The target was an IPT/TIG domain-containing protein from Myxococcota: MLSVRAARPLLLAFLCAAPSLTACGDDDPKLKVTNLSPDKGDSDGGTYVVIKGNRFIKDGPRNAKIYFGSRQGSIVRFQSDSELIVQAPGGKPDEVVDVLVIFDPGGQLTIKKAFKFVDKDDAGMSVDDLNTSGKTKK

The starting binder was a nanobody: EVQLVESGGGLVQTGGSLRLSCTASGSISSFYFMGWYRQVPGTQYELVAGINDDGSTDYEDSVKGRFTISRDNAKNTLYLQMNSLKPEDTGMYYCAGIYALTNGPSWGQGTQVTVSS

Structure prediction before any mutation:
């Protein structure tokens, strides 16, 4: 009954909140995708990927389709208003692709060059690591 | 395709209660998410209350403590108990869900809730 001790973060709630539609007061949230994790997966396919964004559910439930480059992945579930779980398809090793999500209703949203297909033993490396290694010619 | 039909809307005074029902033509256990959405004319839909297949629930902040969502799989029915109603709760209420097998939304036709001051 002592909500006062419940660490009412008057300070924090005030700063970021009072209804901050973002951390500190952007406009009303709209359907968007922002990033995904992980950013690479097995070229044989099957990697589960979390697409991050906003308004996936709260404006109404939607259909979605997802493409990793030219190859269609699978929608696993709308996990929350900000997370969509998908399964990546297979792809060509070392290919970096755009990720396109098509919502109905909602339209198309793209994360450019967001996902790399890798061989299984390369799955632990980030896209940046591979790019900076600089292959001298062979 | 599973059809959803809402009932239980109506006119009620401030402070009153209503219970909305949403009956499915098929098994609601096949929805991994169901919810109640409302729309005031000229606005977007907003999720009022949702319930996942694991029973976990989510509520819009303005209705927490006043509204309760529940589902009865044996009766193929989703409920929204609405207590302490306010005029800003006025709107068209829709039952909707995401059906695992079709990967798409199903919507009811809506039921009007009007809360007079």
């Amino acid at each position: 009954m002592l909500s006062v001790r419940a660490a009412r973060p008057l300070l924090l709630a005030f700063l970021c909140a009072a209804p901050s539609l973002t951390a500190c007061g952007d406009d009303d949230p709209k359907l968007k995708v922002t990033n995904l994790s992980p950013d690479k997966g097995d070229s044989d396919g099957g990697t589960y990927v979390v697409i991050k964004g906003n308004r996936f559910i709260k404006d109404g439930p939607r259909n979605a389709k997802i493409y990793f480059g030219s190859r269609q992945g699978s929608i696993v579930r709308f996990q929350s208003d900000s997370e969509l779980i998908v399964q990546a398809p297979g792809g060509k090793p070392d290919e970096v692709v755009d990720v396109l999500v098509i919502f109905d209703p909602g339209g198309q949203l793209t994360i450019k060059k967001a996902f790399k297909f890798v061989d299984k033993d390369d799955a632990g490396m980030s896209v940046d690591d591979l790019n900076t290694s600089g292959k001298t010619k062979k | 395709e599973v059809q959803l039909v809402e009932s239980g809307g109506g006119l009620v005074q401030t402070g009153g209660s209503l219970r909305l029902s949403c009956t499915a033509s098929g098994s609601i256990s096949s929805f991994y998410f169901m919810g109640w959405y409302r729309q005031v004319p000229g606005t977007q839909y907003e999720l009022v209350a949702g319930i996942n297949d694991d029973g976990s629930t989510d509520y819009e902040d303005s209705v927490k403590g006043r509204f309760t969502i529940s589902r009865d799989n044996a009766k193929n029915t989703l409920y929204l108990q609405m207590n302490s109603l306010k005029p800003e709760d006025t709107g068209m209420y829709y039952c909707a869900g995401i059906y695992a097998l079709t990967n798409g939304p199903s919507w009811g036709q809506g039921t009007q809730v009007t809360v007079s001051s």

The site comprised a target loop, including Ile57, Lys58, Pro61 and Arg62, and strands carrying Asn63 and Ile75 through Ser80. The binder's framework met the loop through Tyr37, Leu47 and Trp107, assisted by Phe33 in CDR1 and by CDR3, while CDR1 and CDR2 reached target Arg77. Residues are numbered sequentially along each chain. All structures and binding outcomes here were computed, not measured.

The first step combined D58N in CDR2 with I98N in CDR3, and scored above the starting binder. The pose shifted. Where aspartate had grazed target Lys58, Asn58 lay against Ile57 and hydrogen-bonded to the Gln79 backbone. Position 98 exchanged hydrophobic contact with target Pro61 and Phe78 for packing and a backbone hydrogen bond at Arg62. Either amide may have helped, and both entered the working design.

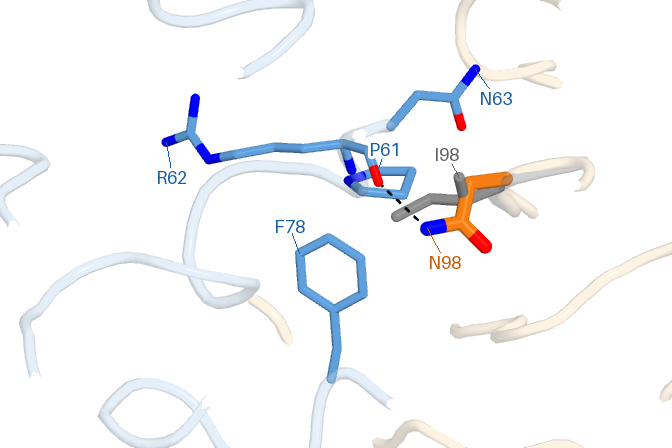
I98N near target Pro61, Arg62 and Phe78, with the old binder overlaid on the new pose, the old side chain gray, the new orange and the target blue. In every panel, a dashed line is a polar contact in that particular model; some don't hold up in repeat predictions, and the text doesn't count them.

Next came N58S, A100W and P105A, which scored level with the working design. In a shifted pose, Ser58 lost the target contacts at Ile57 and Gln79, and Trp100 only brushed Arg77, but the Ala105 backbone bonded to target Asn63. Gains and losses may have cancelled, and none of the mutations was kept.

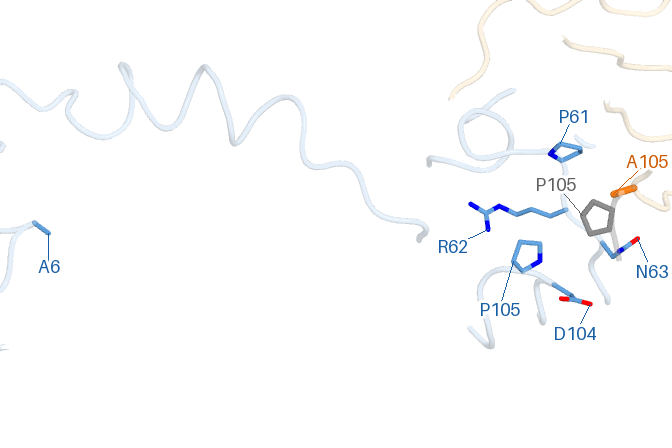
P105A beside target Pro61, Arg62 and Asn63.

For G97N in CDR3, the predicted effect was strongly negative. Glycine had scarcely touched target Pro61, yet the mutant could not be placed reliably. This position may need glycine's small size or backbone freedom.

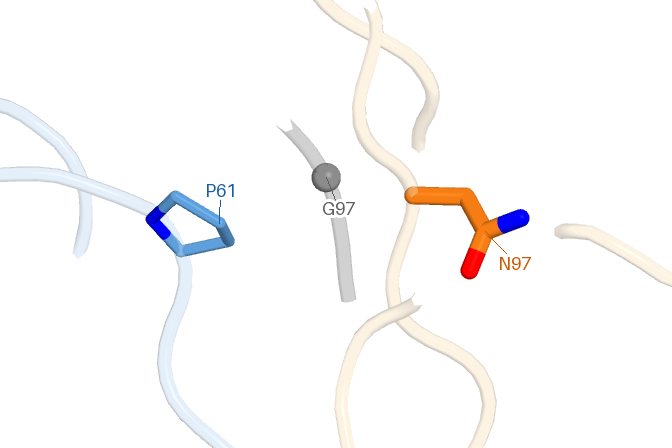
G97N beside target Pro61.

Together, Y32F, D54Y and G104P had a positive predicted effect and were carried forward. In CDR1, tyrosine had skimmed target Ile75, whereas Phe32 settled against Phe78. In CDR2, Tyr54 gave up aspartate's salt bridge to target Arg77 but stayed against it, as aromatic rings often do with arginine. Pro104 made little contact, though it may have stiffened CDR3. The individual contributions were unresolved.

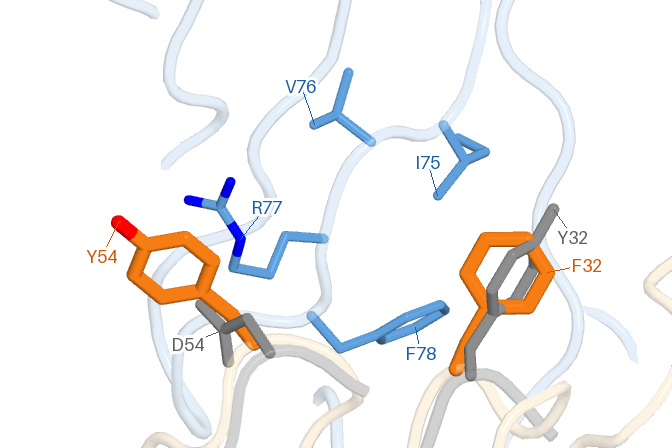
Y32F and D54Y along target Ile75 to Phe78.

The combination F32L, N98M and P104L scored far below the new working design. Leu32 still met target Phe78, and Leu104 remained peripheral. Met98 touched more of the target than asparagine had but lost the bond to the Arg62 backbone, so wider contact did not ensure a better design.

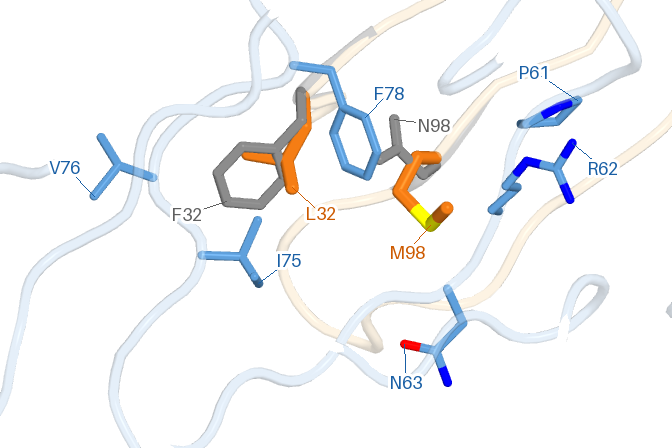
N98M and F32L near target Arg62 and Phe78.

Tried alone, N52L in CDR2 had a large negative predicted effect. Asn52 had rested on target Arg77 and hydrogen-bonded to the Phe78 backbone. Leucine, similar in size but nonpolar, did neither, suggesting that the amide mattered.

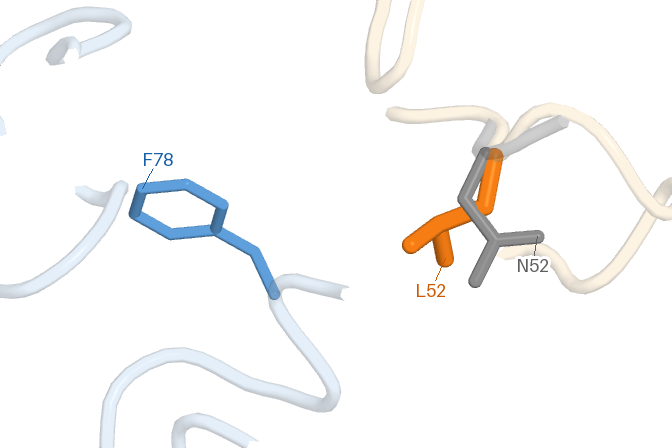
N52L beside target Phe78.

Pairing F33Y with P104L put the binder far below the working design. Tyr33 preserved the contact with target Ile57, and Leu104 gained packing against Asn63. Elsewhere, however, binder Phe32 and Asn52 lost their hold on the target's Arg77–Phe78 stretch, a possible indirect cost of either mutation.

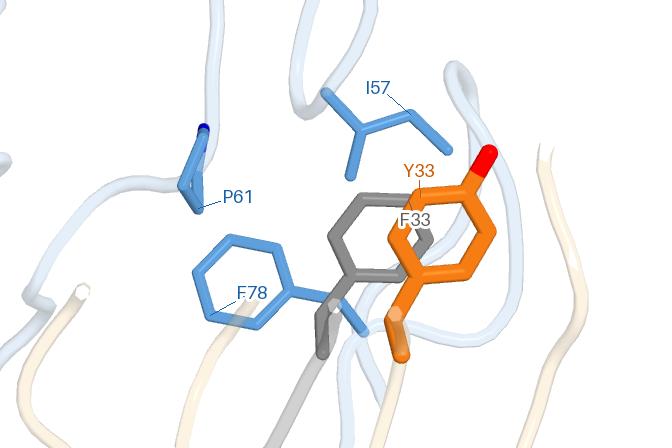
F33Y among target Ile57, Pro61 and Phe78.

The predicted effect of F33N, N52F and S56D was strongly negative. Asn33 no longer covered target Ile57, Phe52 lost the bond to the Phe78 backbone, and Asp56 found no stable partner. Making a hydrophobic contact polar and a polar one hydrophobic plausibly mismatched both.

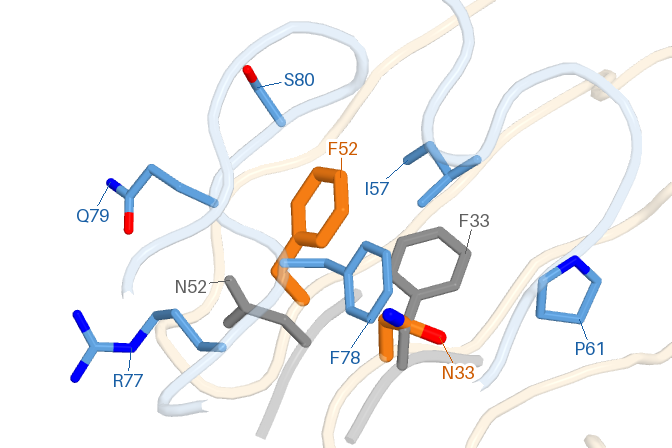
N52F and F33N near target Ile57, Arg77 and Phe78.

A step with F33Y, N58S and L101N scored below the working design. Tyr33 added contact with target Phe78, but Ser58 hardly reached Ile57. In CDR3, Asn101 lost leucine's packing against target Asn63 and Ile75, along with a backbone hydrogen bond. These losses may have outweighed the gain.

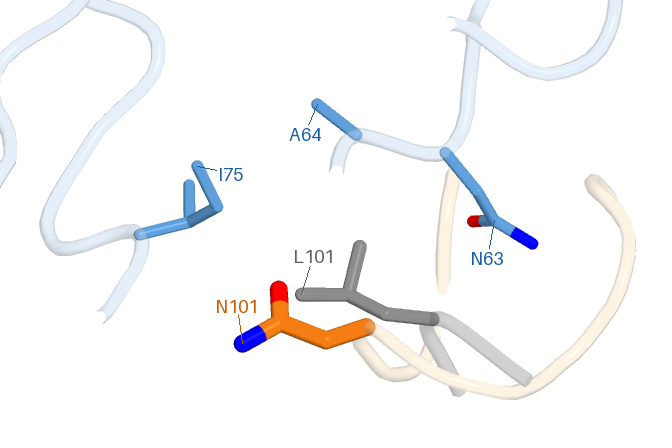
L101N near target Asn63 and Ile75.

With S56Y and N98G, the predicted effect was heavily negative. Position 56 stayed at the edge of target Gln79, while Gly98 had no side chain to bond to the Arg62 backbone. That loss seemed the likelier cause, although it was not isolated.

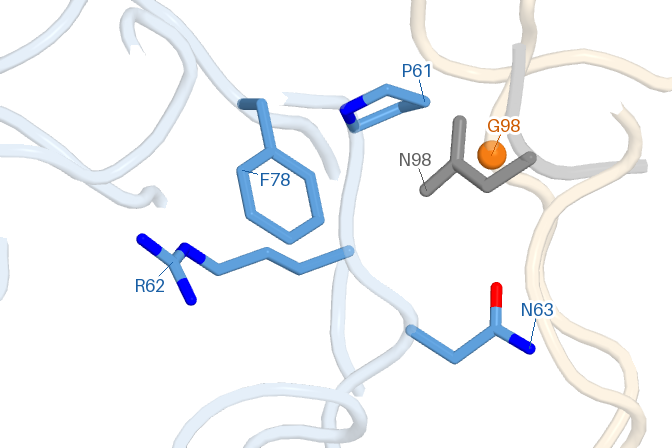
N98G beside target Pro61, Arg62 and Asn63.

The single CDR3 mutation P105H scored far below the working design. Proline had nestled against the target's Pro61, Arg62 and Pro105, and histidine retained only Pro61. Binder Leu101 and Asn103 also lost contacts with target Asn63, suggesting that the bulkier residue disturbed the surrounding loop.

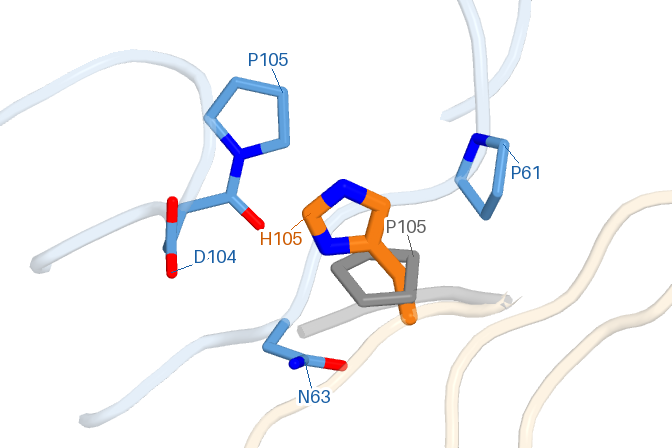
P105H near target Pro61, Asn63 and Pro105.

F33L with D53E produced a large negative predicted effect. Phe33 had covered target Ile57, whereas Asp53 had only skirted Val76 and Arg77. No reliable pose emerged, so contacts could not explain the result.

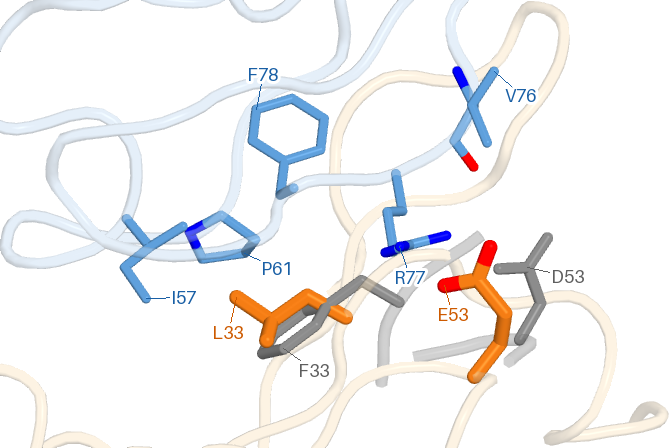
F33L and D53E with target Ile57, Val76 and Arg77.

N52S scored below the working design. Serine can form hydrogen bonds, but it was probably too short to replace asparagine's bond to the target Phe78 backbone or its packing against Arg77. Binder Phe32 also slipped off Phe78.

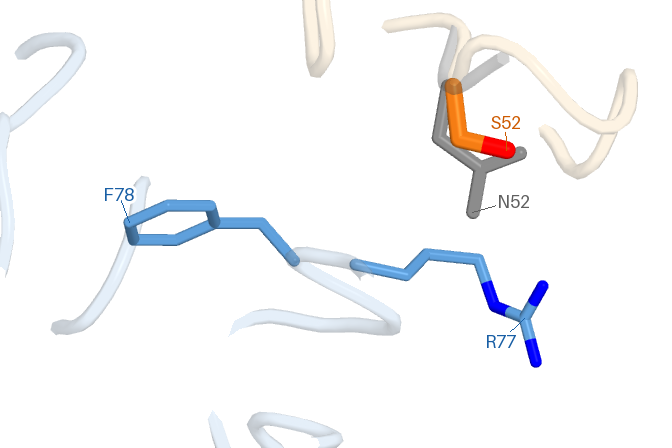
N52S beside target Arg77 and Phe78.

For A100K in CDR3, the predicted effect was positive, and the mutation joined the working design. Alanine had grazed target Asn63, and lysine made no lasting contact, so the benefit was presumably indirect. Binder Phe32 gained packing against target Ile75, as did Asn98 against Arg62, and the Thr102 backbone bonded to Asn63. In exchange, binder Leu101 lost its packing and Glu46 its salt bridge to target Arg55.

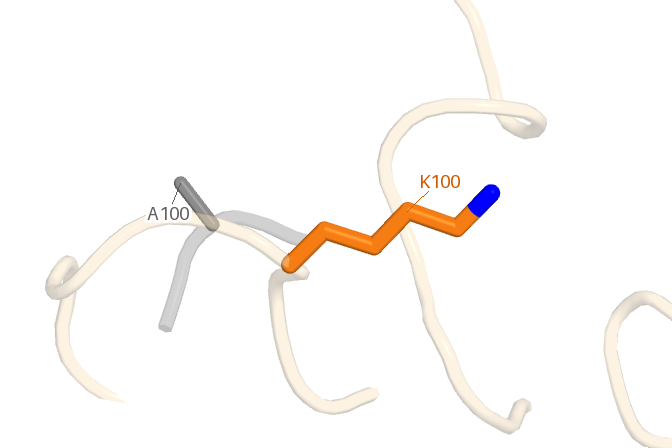
A100K, with no target residue near enough to draw.

F32V and P105Y together scored far below this working design. Phe32 had spanned target Ile75, Val76 and Phe78, a hydrophobic patch that the smaller valine barely reached. Tyr105 lost contact with target Arg62, and the hydrogen bonds from binder Asn52 and Thr102 disappeared. Either mutation could have been responsible.

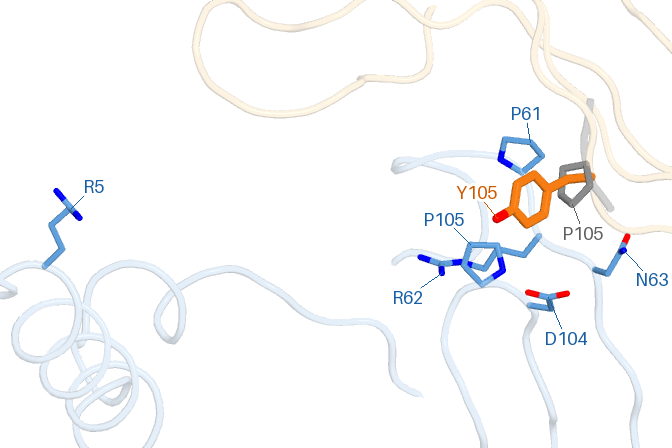
P105Y near target Pro61, Arg62 and Pro105.

Combining Y54L, S56Y and G97K had a strongly negative predicted effect. Leu54 still lay against target Arg77, but Tyr56 lost serine's hydrogen bond to Gln79. Lys97 added no real contact, the pose moved, and binder Asn98 lost its packing on the target loop, perhaps again reflecting a need for glycine at 97.

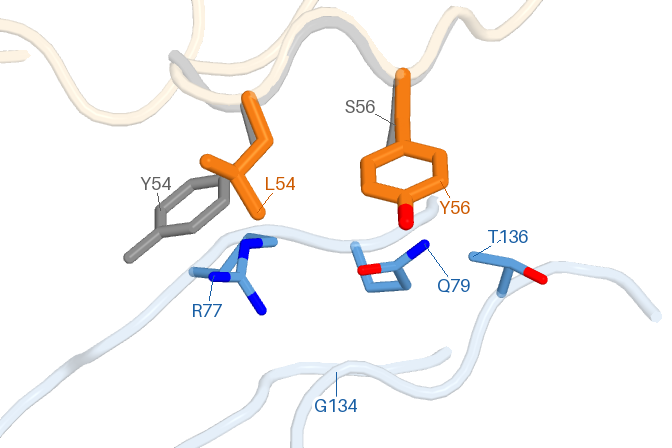
Y54L and S56Y near target Arg77 and Gln79.

The step introducing N52H, T102H and P105W scored far below the working design. In an altered pose, Trp105 extended proline's contacts to target Ile57 and Phe78 and bonded to the Arg62 backbone. This apparently did not compensate for losing the hydrogen bonds from positions 52 and 102 to target Phe78 and Asn63.

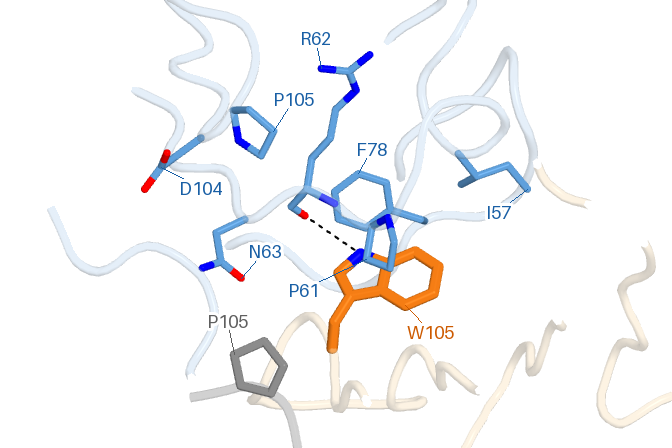
P105W among target Ile57, Pro61, Arg62 and Phe78.

The best design carried Y32F, D54Y, D58N, I98N, A100K and G104P. It scored far above the starting binder, with a confidently predicted interface.

Its sequence was: EVQLVESGGGLVQTGGSLRLSCTASGSISSFFFMGWYRQVPGTQYELVAGINDYGSTNYEDSVKGRFTISRDNAKNTLYLQMNSLKPEDTGMYYCAGNYKLTNPPSWGQGTQVTVSS

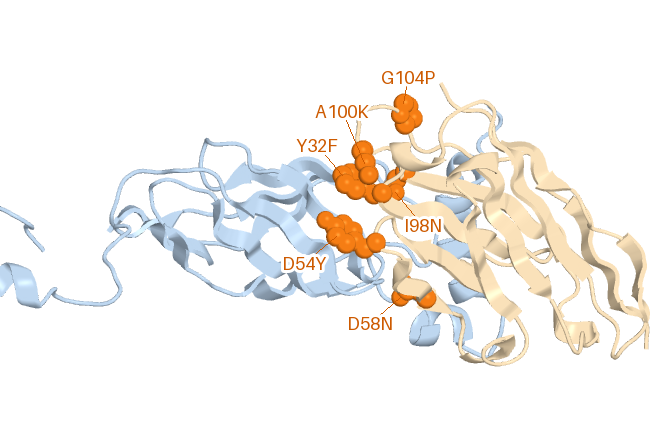
The final complex, with the target pale blue, the binder pale orange and the mutated side chains as orange spheres.

Against this target, the predictions favored hydrophobic packing interspersed with short polar side chains that reach exposed backbone. On the target's Ile57–Arg62 loop, that meant binder Tyr37, Leu47 and Trp107 from the framework, phenylalanine at 33, asparagines at 58 and 98, and a compact residue such as proline at 105. Along the target's Ile75–Gln79 strand, it meant aromatic rings at binder positions 32 and 54, serine at 56 and, most clearly, asparagine at 52, while the CDR3 backbone bonded to target Asn63. The predictions argued against replacing binder Asn52 or Gly97 and against a bulky ring at 105. Less certainly, since the mutations came in combinations, they also disfavored shrinking Phe32 or Phe33 and removing the amide at 98.